# Fitting a nanobody to an EF1B exchange domain

An oily patch bordered by acidic loops poses a double problem: a binder must shield the hydrocarbon from water while offering partners to the charged groups beside it. Such a site lies on the target here, the Naegleria translation elongation factor EF1B beta/delta subunit guanine nucleotide exchange domain-containing protein. Every structure and binding verdict below comes from computation, not experiment.

Target: MAPKITKSQLILLVKPDLPDGPEDETAEQMNQRMDQHLADLEKRIRDISIEFLEWGEIRKEDFAFGLKVLRVVATIHDDSKVSLDKVTGLFYNEEEDEPVMEGVSSCEVEAWNKL

Starting nanobody: QVQLVESGGGLVQAGGSLRLSCAASGFTSGFLIMAWYRQAPGKEREWVAAILSGDRSKKYADSVKGRFTISRDNAKNTVYLQMNSLKPEDTAVYYCYVDRRGSYWGQGTQVTVSA

Structure prediction before any mutation:
Amino acid sequence: MAPKITKSQLILLVKPDLPDGPEDETAEQMNQRMDQHLADLEKRIRDISIEFLEWGEIRKEDFAFGLKVLRVVATIHDDSKVSLDKVTGLFYNEEEDEPVMEGVSSCEVEAWNKL
Amino acid sequence: QVQLVESGGGLVQAGGSLRLSCAASGFTSGFLIMAWYRQAPGKEREWVAAILSGDRSKKYADSVKGRFTISRDNAKNTVYLQMNSLKPEDTAVYYCYVDRRGSYWGQGTQVTVSA
């Protein structure tokens, strides 16, 4: 019987840390700046290459009050050196309570599914 | 870790004013959202006003626009809700809310507006 390779799907909410804009910024200008910030984060996430980690869909998602977050799907191989904590640690350091990826305020697990 | 303490509630006559305060502690860096919610007896909790990280504009529910003002004192890590032209329908328990690596709620402060 061949070994079964098991995988887990992670759904992460990557919340931005958006710097304050100009004092006279309009709501539309703020939304555009937020959208660009999230697009830059998506590109940096896609540029991360780690064995046993595959990025799936990444999309902007409405969170609250017009604020958007990134919803990030990732697949990891079970029993590899890539764990849930390793993946979330790409964005935020829980022990030091500080961001790892610039422009991120937090990374929260929305779901963890065995495949 | 994150602790929120509301104050400033009380009994006031219609047309009067109150200023609520929410002192936040347990974090050293920014927040994603700081907001006020309220809950009247027999009703669902509803948002009232919010300050978003990176967005200098403030958000208000339609029912309070022009009457309530949310503000923040960064030096004291405190958020305020100035409530003017109060109406009996503003009677509720008012809750401070923070999203900073998760959602946190204060214990609430009662506001009662008499006719």

Numbering runs sequentially along each chain, not by an antibody scheme. All replacements are in the binder, and each variant is compared with the parent sequence, the best design up to that point.

At the start, binder Leu32, Ile33 and Leu52, with several neighbours, cover the target's Phe63, Phe65 and Leu67. CDR2 meets the target loop from Leu18 to Glu23, while CDR3 forms salt bridges with target Lys15, Glu94 and Asp97.

## 1. I33F/L52I/S57T

What the I33F/L52I/S57T variant does to predicted binding is essentially nothing. In CDR1, Phe33 keeps isoleucine's hydrophobic partners and adds target Ala64. In CDR2, Thr57 reaches target Met30, but Ile52 gives up target Phe65, and binder Arg101 loses its salt bridge to target Asp97. Gains and losses may cancel. The parent sequence stays.

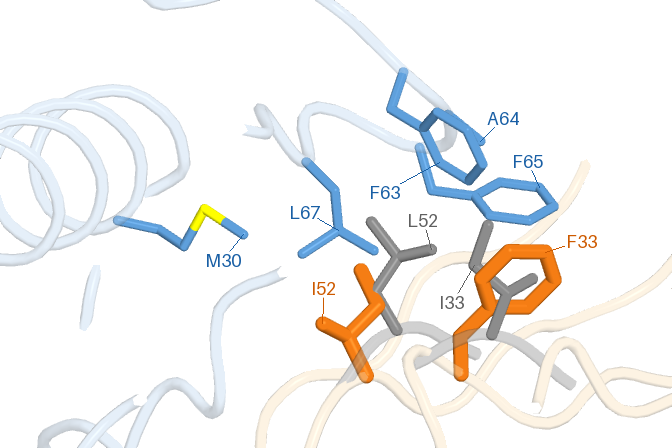
I33F and L52I near target Phe63, Ala64, Phe65 and Leu67, with old side chains gray, new ones orange and target residues blue. Dashes in these pictures mark polar contacts in a single prediction; only those that persist from model to model count as bonds in the text.

## 2. A50D/D55R

A50D/D55R in the binder likely makes it a far poorer partner. The modelled complex is too uncertain for contacts to be read. Ala50 lay against target Phe65, where burying a carboxylate would plausibly be costly, but the charge reversal at binder position 55 may also matter.

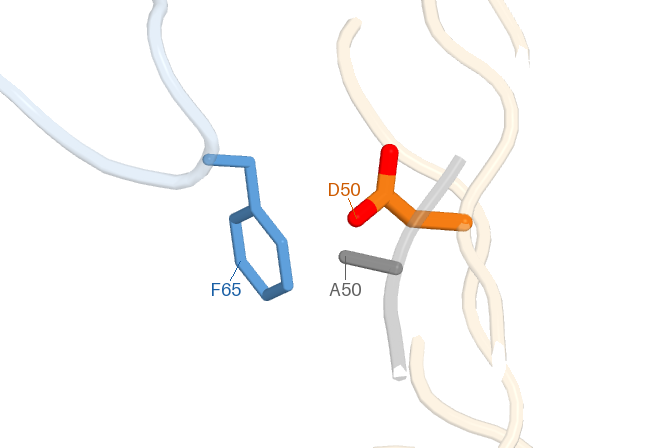
A50D beside target Phe65.

## 3. D55N/R56K

Following D55N/R56K, the nanobody is predicted to bind more weakly. Asn55 loses aspartate's contact with target Met30 and only grazes Asp20. Lys56 rests against that same Asp20, without arginine's hydrogen bond to the target Gly21 backbone or its contact with Glu23. Keeping the positive charge does not preserve these interactions.

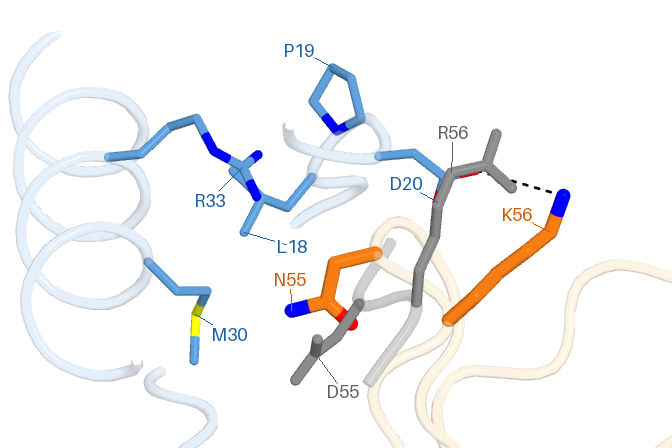
R56K and D55N near target Pro19, Asp20 and Met30, with the old binder laid onto the new pose.

## 4. D55M/R100H

Given D55M/R100H, the binder is expected to hold the target less well. Met55 merely brushes target Asp20 and leaves Met30. In CDR3, His100 offers target Asp97 a hydrogen bond where arginine made a salt bridge. A mostly neutral histidine probably suits that carboxylate less, though either replacement could be responsible.

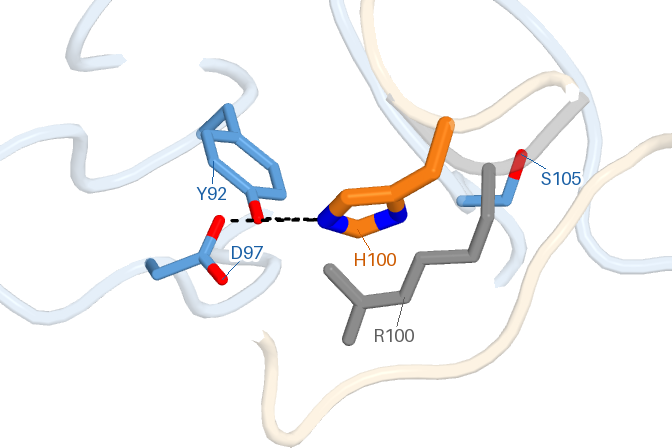
R100H near target Tyr92, Asp97 and Ser105.

## 5. I33F/S53A/S57T

Swapped into the parent sequence, I33F/S53A/S57T boosts predicted binding. Phe33 spreads over target Phe63, Ala64, Phe65 and Leu67, and Thr57 meets Met30, while Ala53 makes only a glancing contact with Asp17. Binder Arg56 gains a backbone hydrogen bond to target Asp20, and Arg100 bonds to the target Asp97 backbone.

This differs from variant 1 in having both Ala53 and Leu52, so no single replacement earns the credit. All three replacements enter the parent sequence.

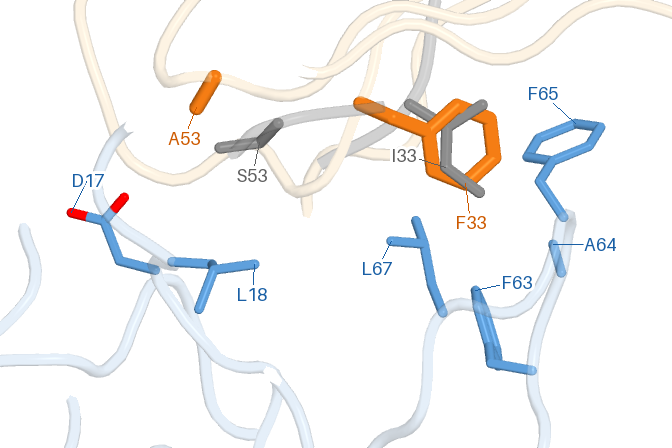
I33F and S53A with target Asp17, Leu18, Phe63, Ala64, Phe65 and Leu67.

## 6. L52I/R56F

The computed result for L52I/R56F is much weaker binding. Ile52 keeps leucine's contact with target Leu67, but Phe56 finds no lasting partner. Arginine's salt bridge to target Asp20 and its hydrogen bonds to that loop disappear, and framework Tyr37 leaves target Phe65. Losing the hold on the acidic loop probably contributes.

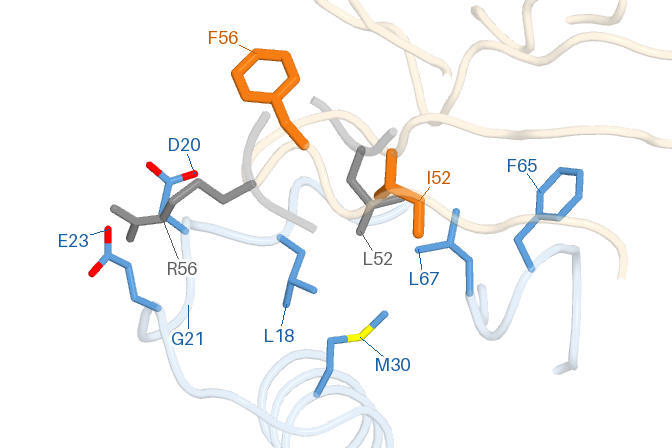
R56F and L52I near target Asp20, Gly21, Glu23 and Leu67.

## 7. S29T/G54N

The predicted effect of S29T/G54N is to reduce binding sharply. Thr29 in CDR1 loses serine's faint contact with target Pro99, and Asn54, like glycine, just skims target Asp20. Elsewhere, binder Leu32 and Tyr37 leave target Pro16 and Phe65, respectively. The replaced residues' own contacts explain little; CDR2 may need glycine's backbone freedom.

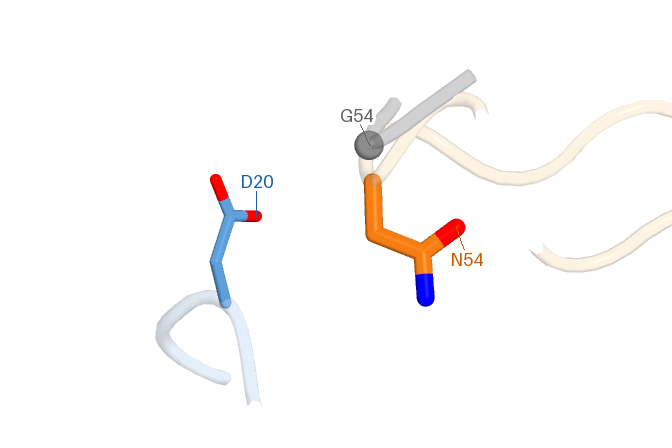
G54N beside target Asp20, with the old binder laid onto the new pose.

## 8. R56F

R56F alone likely gives a poorer binder than the parent sequence. The ring lies against target Asp20 and Glu23, as arginine did, but the salt bridge and the hydrogen bonds to Asp20 and Gly21 are gone. In this setting, surface contact apparently fails to repay the polar losses. The decline is milder than in variant 6, which also carried Ile52.

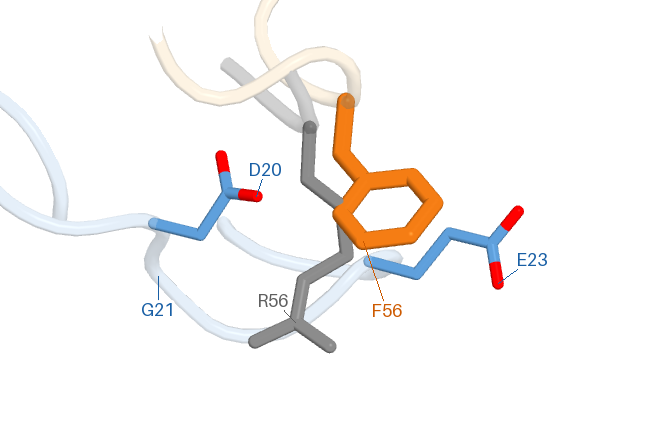
R56F beside target Asp20, Gly21 and Glu23.

## 9. A35L/L52A/D55E

After A35L/L52A/D55E, the nanobody is expected to bind far more weakly, and no reliable arrangement of the complex emerges. Leu35 adds bulk where alanine just reached target Phe65, Ala52 shortens a side chain that covered target Leu67, and Glu55 lengthens an acid near target Asp20. Their effects cannot be separated.

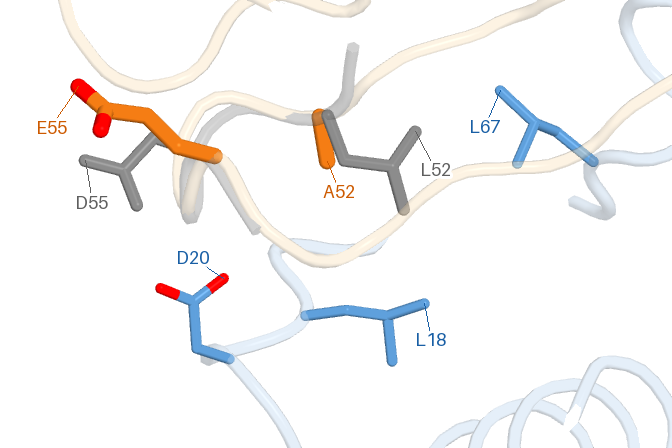
D55E and L52A near target Leu18, Asp20 and Leu67.

## 10. G30P/R56Y

If the binder is given G30P/R56Y, it will likely bind much worse. Pro30 presses against target Asp17, Pro99 and Ser105, and binder Ser29 gains a hydrogen bond to target Tyr92. Tyr56, however, lies against target Asp20 and Glu23 without arginine's polar bonds. That loss, or a stiffened CDR1, may outweigh the added contact.

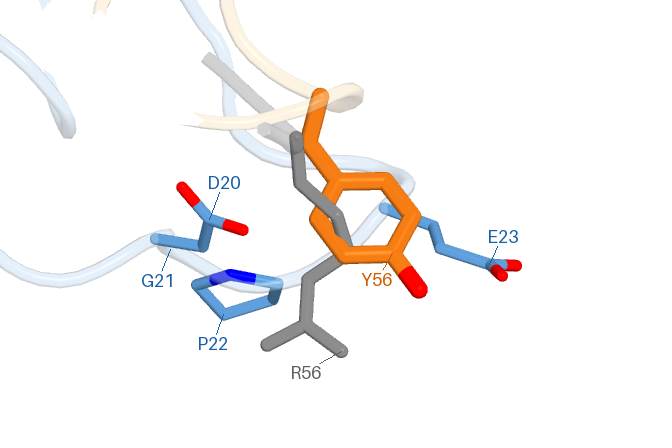
R56Y beside target Asp20, Gly21, Pro22 and Glu23.

## 11. D55E/R56F

Introduced into the parent sequence, D55E/R56F strengthens modelled binding. Where Asp55 held its negative charge near target Asp20, Glu55 forms a backbone hydrogen bond with that residue. Phe56 gives up the salt bridge but keeps a backbone bond to Asp20 and contact with Glu23. Binder Thr57 now also hydrogen-bonds to Asp20.

Only Glu55 distinguishes this from variant 8, so it helps when Phe56 is present, perhaps by letting the CDR2 backbone settle around the target carboxylate. Both replacements are carried forward.

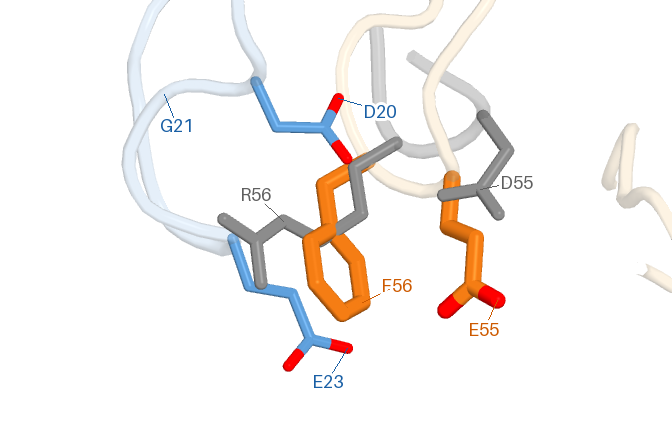
R56F and D55E beside target Asp20, Gly21 and Glu23.

## 12. E55D/F56R/T57L

For E55D/F56R/T57L, the computation gives much weaker binding. Arg56 recovers its bond to the target Gly21 backbone, but positions 55 to 57 all lose their hydrogen bonds to target Asp20. Leu57 still touches target Met30, yet has no hydroxyl, and threonine's bond to target Arg33 vanishes. Dismantling this network is the likely cost.

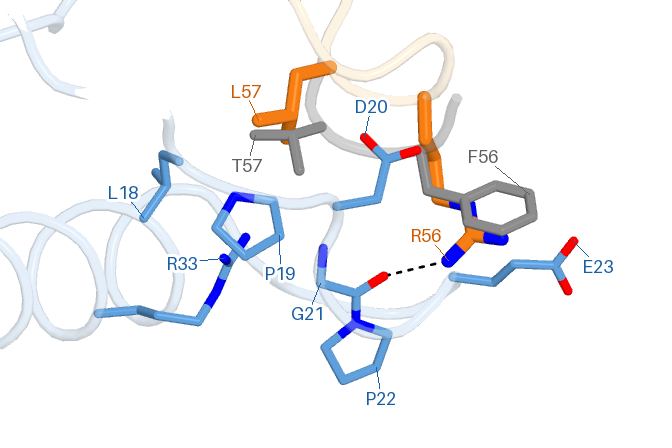
T57L and F56R near target Asp20, Gly21, Glu23 and Arg33.

## 13. L52I

What L52I does to predicted binding is improve it. Isoleucine touches target Leu18 and Leu67 just as leucine did, so the differences lie elsewhere. Binder Leu32 gains target Leu67, Ala53 gains Asp20 and Phe56 gains Pro22, although Arg100 loses a hydrogen bond to target Tyr92.

Branching closer to the backbone may seat the neighbouring residues better. Ile52 brought no evident benefit in variants 1 and 6, so its value seems to depend on the surrounding CDR2 sequence. It joins the parent sequence.

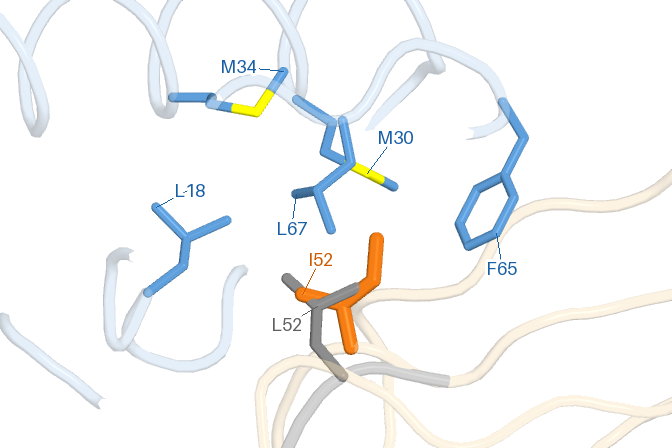
L52I among target Leu18, Met30, Phe65 and Leu67.

## 14. R100P

R100P likely yields a far poorer binder, one that cannot be placed on the target with confidence. Arg100 made a salt bridge with target Asp97 and hydrogen-bonded to its backbone. Proline has neither charge nor hydrogen-bond donor and constrains CDR3, so both chemistry and loop shape may suffer.

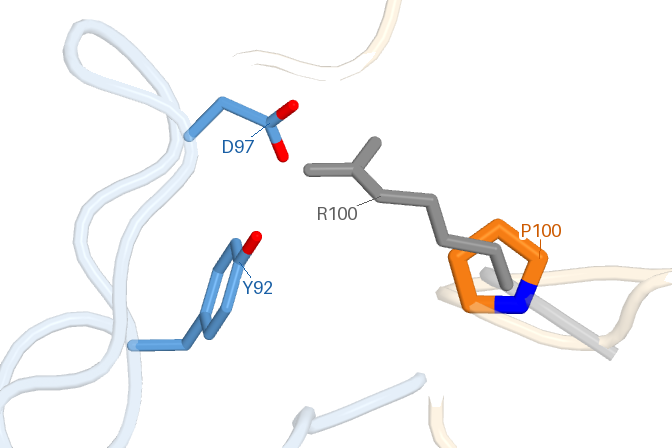
R100P near target Tyr92 and Asp97.

## 15. L32F/A53W

Following L32F/A53W, predicted binding is much weaker. Phe32 adds target Val69 to leucine's contacts, and Trp53 trades target Asp20 for Leu18, Met30, Leu67 and a bond to the Pro16 backbone. Meanwhile, binder Ile52 loses target Leu18, Phe56 loses Pro22, and Thr57 loses its bond to Arg33. The larger rings seem to gain contact by displacing their neighbours.

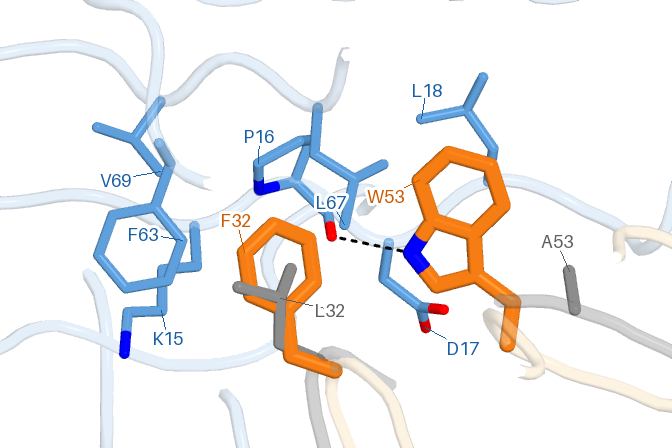
L32F and A53W near target Lys15, Pro16, Leu18, Leu67 and Val69.

## 16. A53N/F56R

With A53N/F56R, the binder is expected to fare far worse. Asn53 hydrogen-bonds to target Asp17 and the Leu18 backbone, and Arg56 restores the salt bridge to target Asp20 while losing Pro22. Binder Thr57 no longer bonds to Asp20, and Ile52 leaves target Leu18. Individually attractive polar contacts may come at the expense of the overall CDR2 fit.

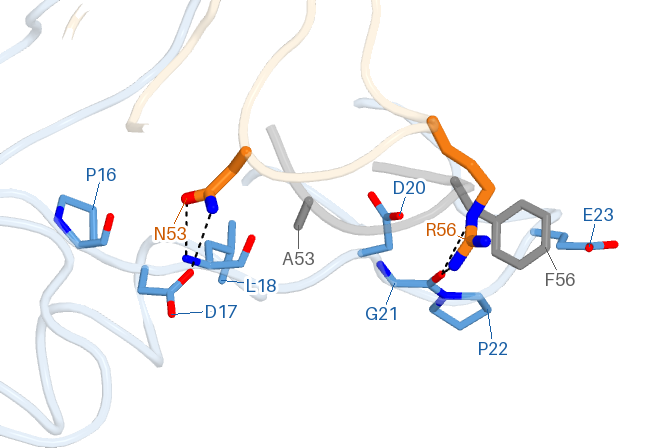
F56R and A53N near target Asp17, Leu18, Asp20 and Pro22.

## 17. D99R/R101I

Placed in the parent sequence, D99R/R101I severely impairs predicted binding and leaves the docking uncertain. Asp99 paired with target Lys15, which arginine would probably repel, despite the nearby target Glu108. Isoleucine cannot reproduce Arg101's salt bridges with target Glu94 and Asp97. Either loss could be serious.

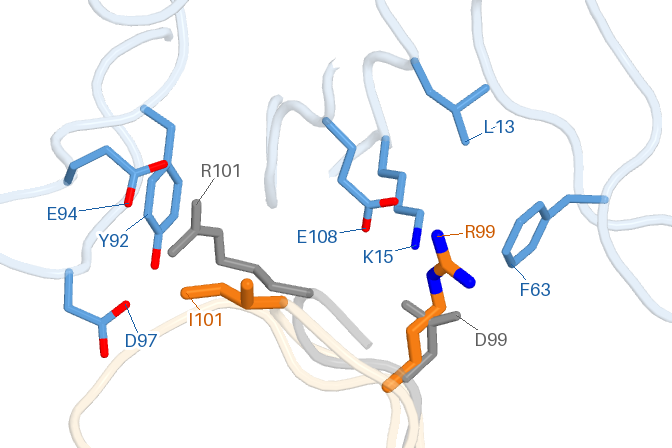
R101I and D99R near target Lys15, Glu94, Asp97 and Glu108, with the variant laid onto the earlier design's pose.

## 18. A53L/G54D/D99H

The computed outcome for A53L/G54D/D99H is far weaker binding, with no trustworthy model of the interface. Leu53 and Asp54 bring bulk and negative charge to positions that adjoined target Asp20, while His99 removes the acid that paired with target Lys15. Each is a plausible cause.

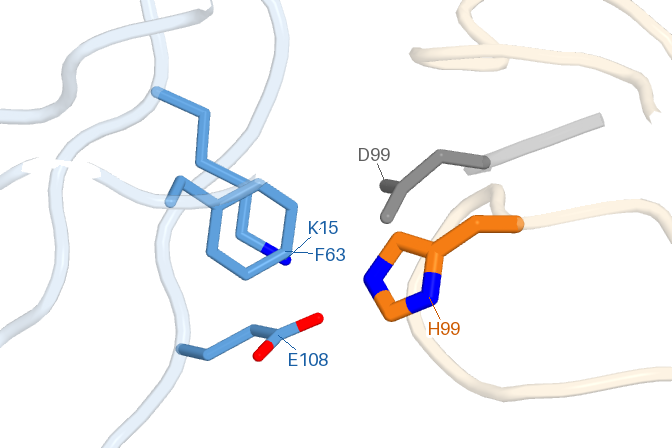
D99H near target Lys15, Phe63 and Glu108.

## 19. A53N/T57M/D99V

What A53N/T57M/D99V does to expected binding is reduce it greatly, leaving the binder's position unresolved. Asn53 enlarges a small residue beside target Asp20, Met57 removes the hydroxyl from the hydrogen-bond network there, and Val99 cannot form a salt bridge with target Lys15. The blame cannot be apportioned.

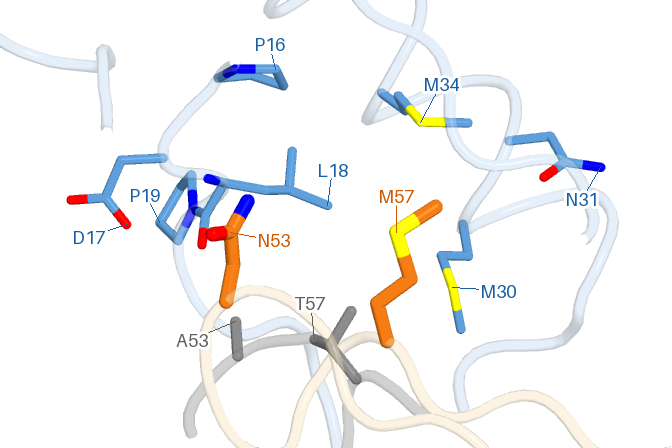
T57M and A53N near target Asp17, Leu18, Met30 and Asn31, with the variant laid onto the earlier design's pose.

## The resulting design

Variant 13 is the best overall, carrying I33F/L52I/S53A/D55E/R56F/S57T. It is predicted to bind far better than the starting nanobody, with a confidently modelled interface.

Final sequence: QVQLVESGGGLVQAGGSLRLSCAASGFTSGFLFMAWYRQAPGKEREWVAAIIAGEFTKKYADSVKGRFTISRDNAKNTVYLQMNSLKPEDTAVYYCYVDRRGSYWGQGTQVTVSA

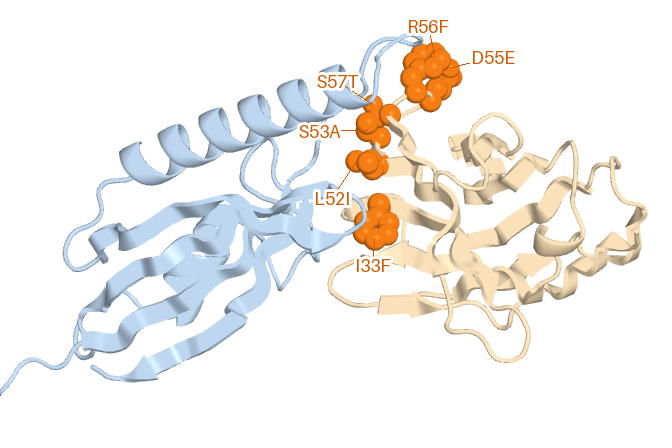
The whole final complex, with the target pale blue, the binder pale orange and side chains that differ from the start as orange spheres.

## What this target asks of a binder

The predictions favor a fitted hydrophobic cover for target Phe63, Phe65 and Leu67, supplied by binder Leu32, Phe33, Trp47, Ala50 and Ile52. Lys59 extends it to target Met30 and hydrogen-bonds to Asn31.

At the target's Asp20 loop, they favor small residues at binder positions 53 and 54, followed by Glu55, Phe56 and Thr57. This stretch offers Asp20 backbone hydrogen bonds, lays a ring against target Pro22 and Glu23, and provides a hydroxyl near Asp20 and Arg33. It is best treated as a unit, since Phe56 is unfavorable without Glu55.

In CDR3, they favor matched charges: binder Asp99 for target Lys15, and Arg100 and Arg101 for target Asp97 and Glu94.

The predictions disfavor proline at binder position 100. They also argue against charge at 50, bulk at 53 or 54, a purely hydrophobic residue at 57 and loss of the acid at 99, though these were tested only alongside other replacements. A new contact appears worthwhile only when the contacts around it largely survive.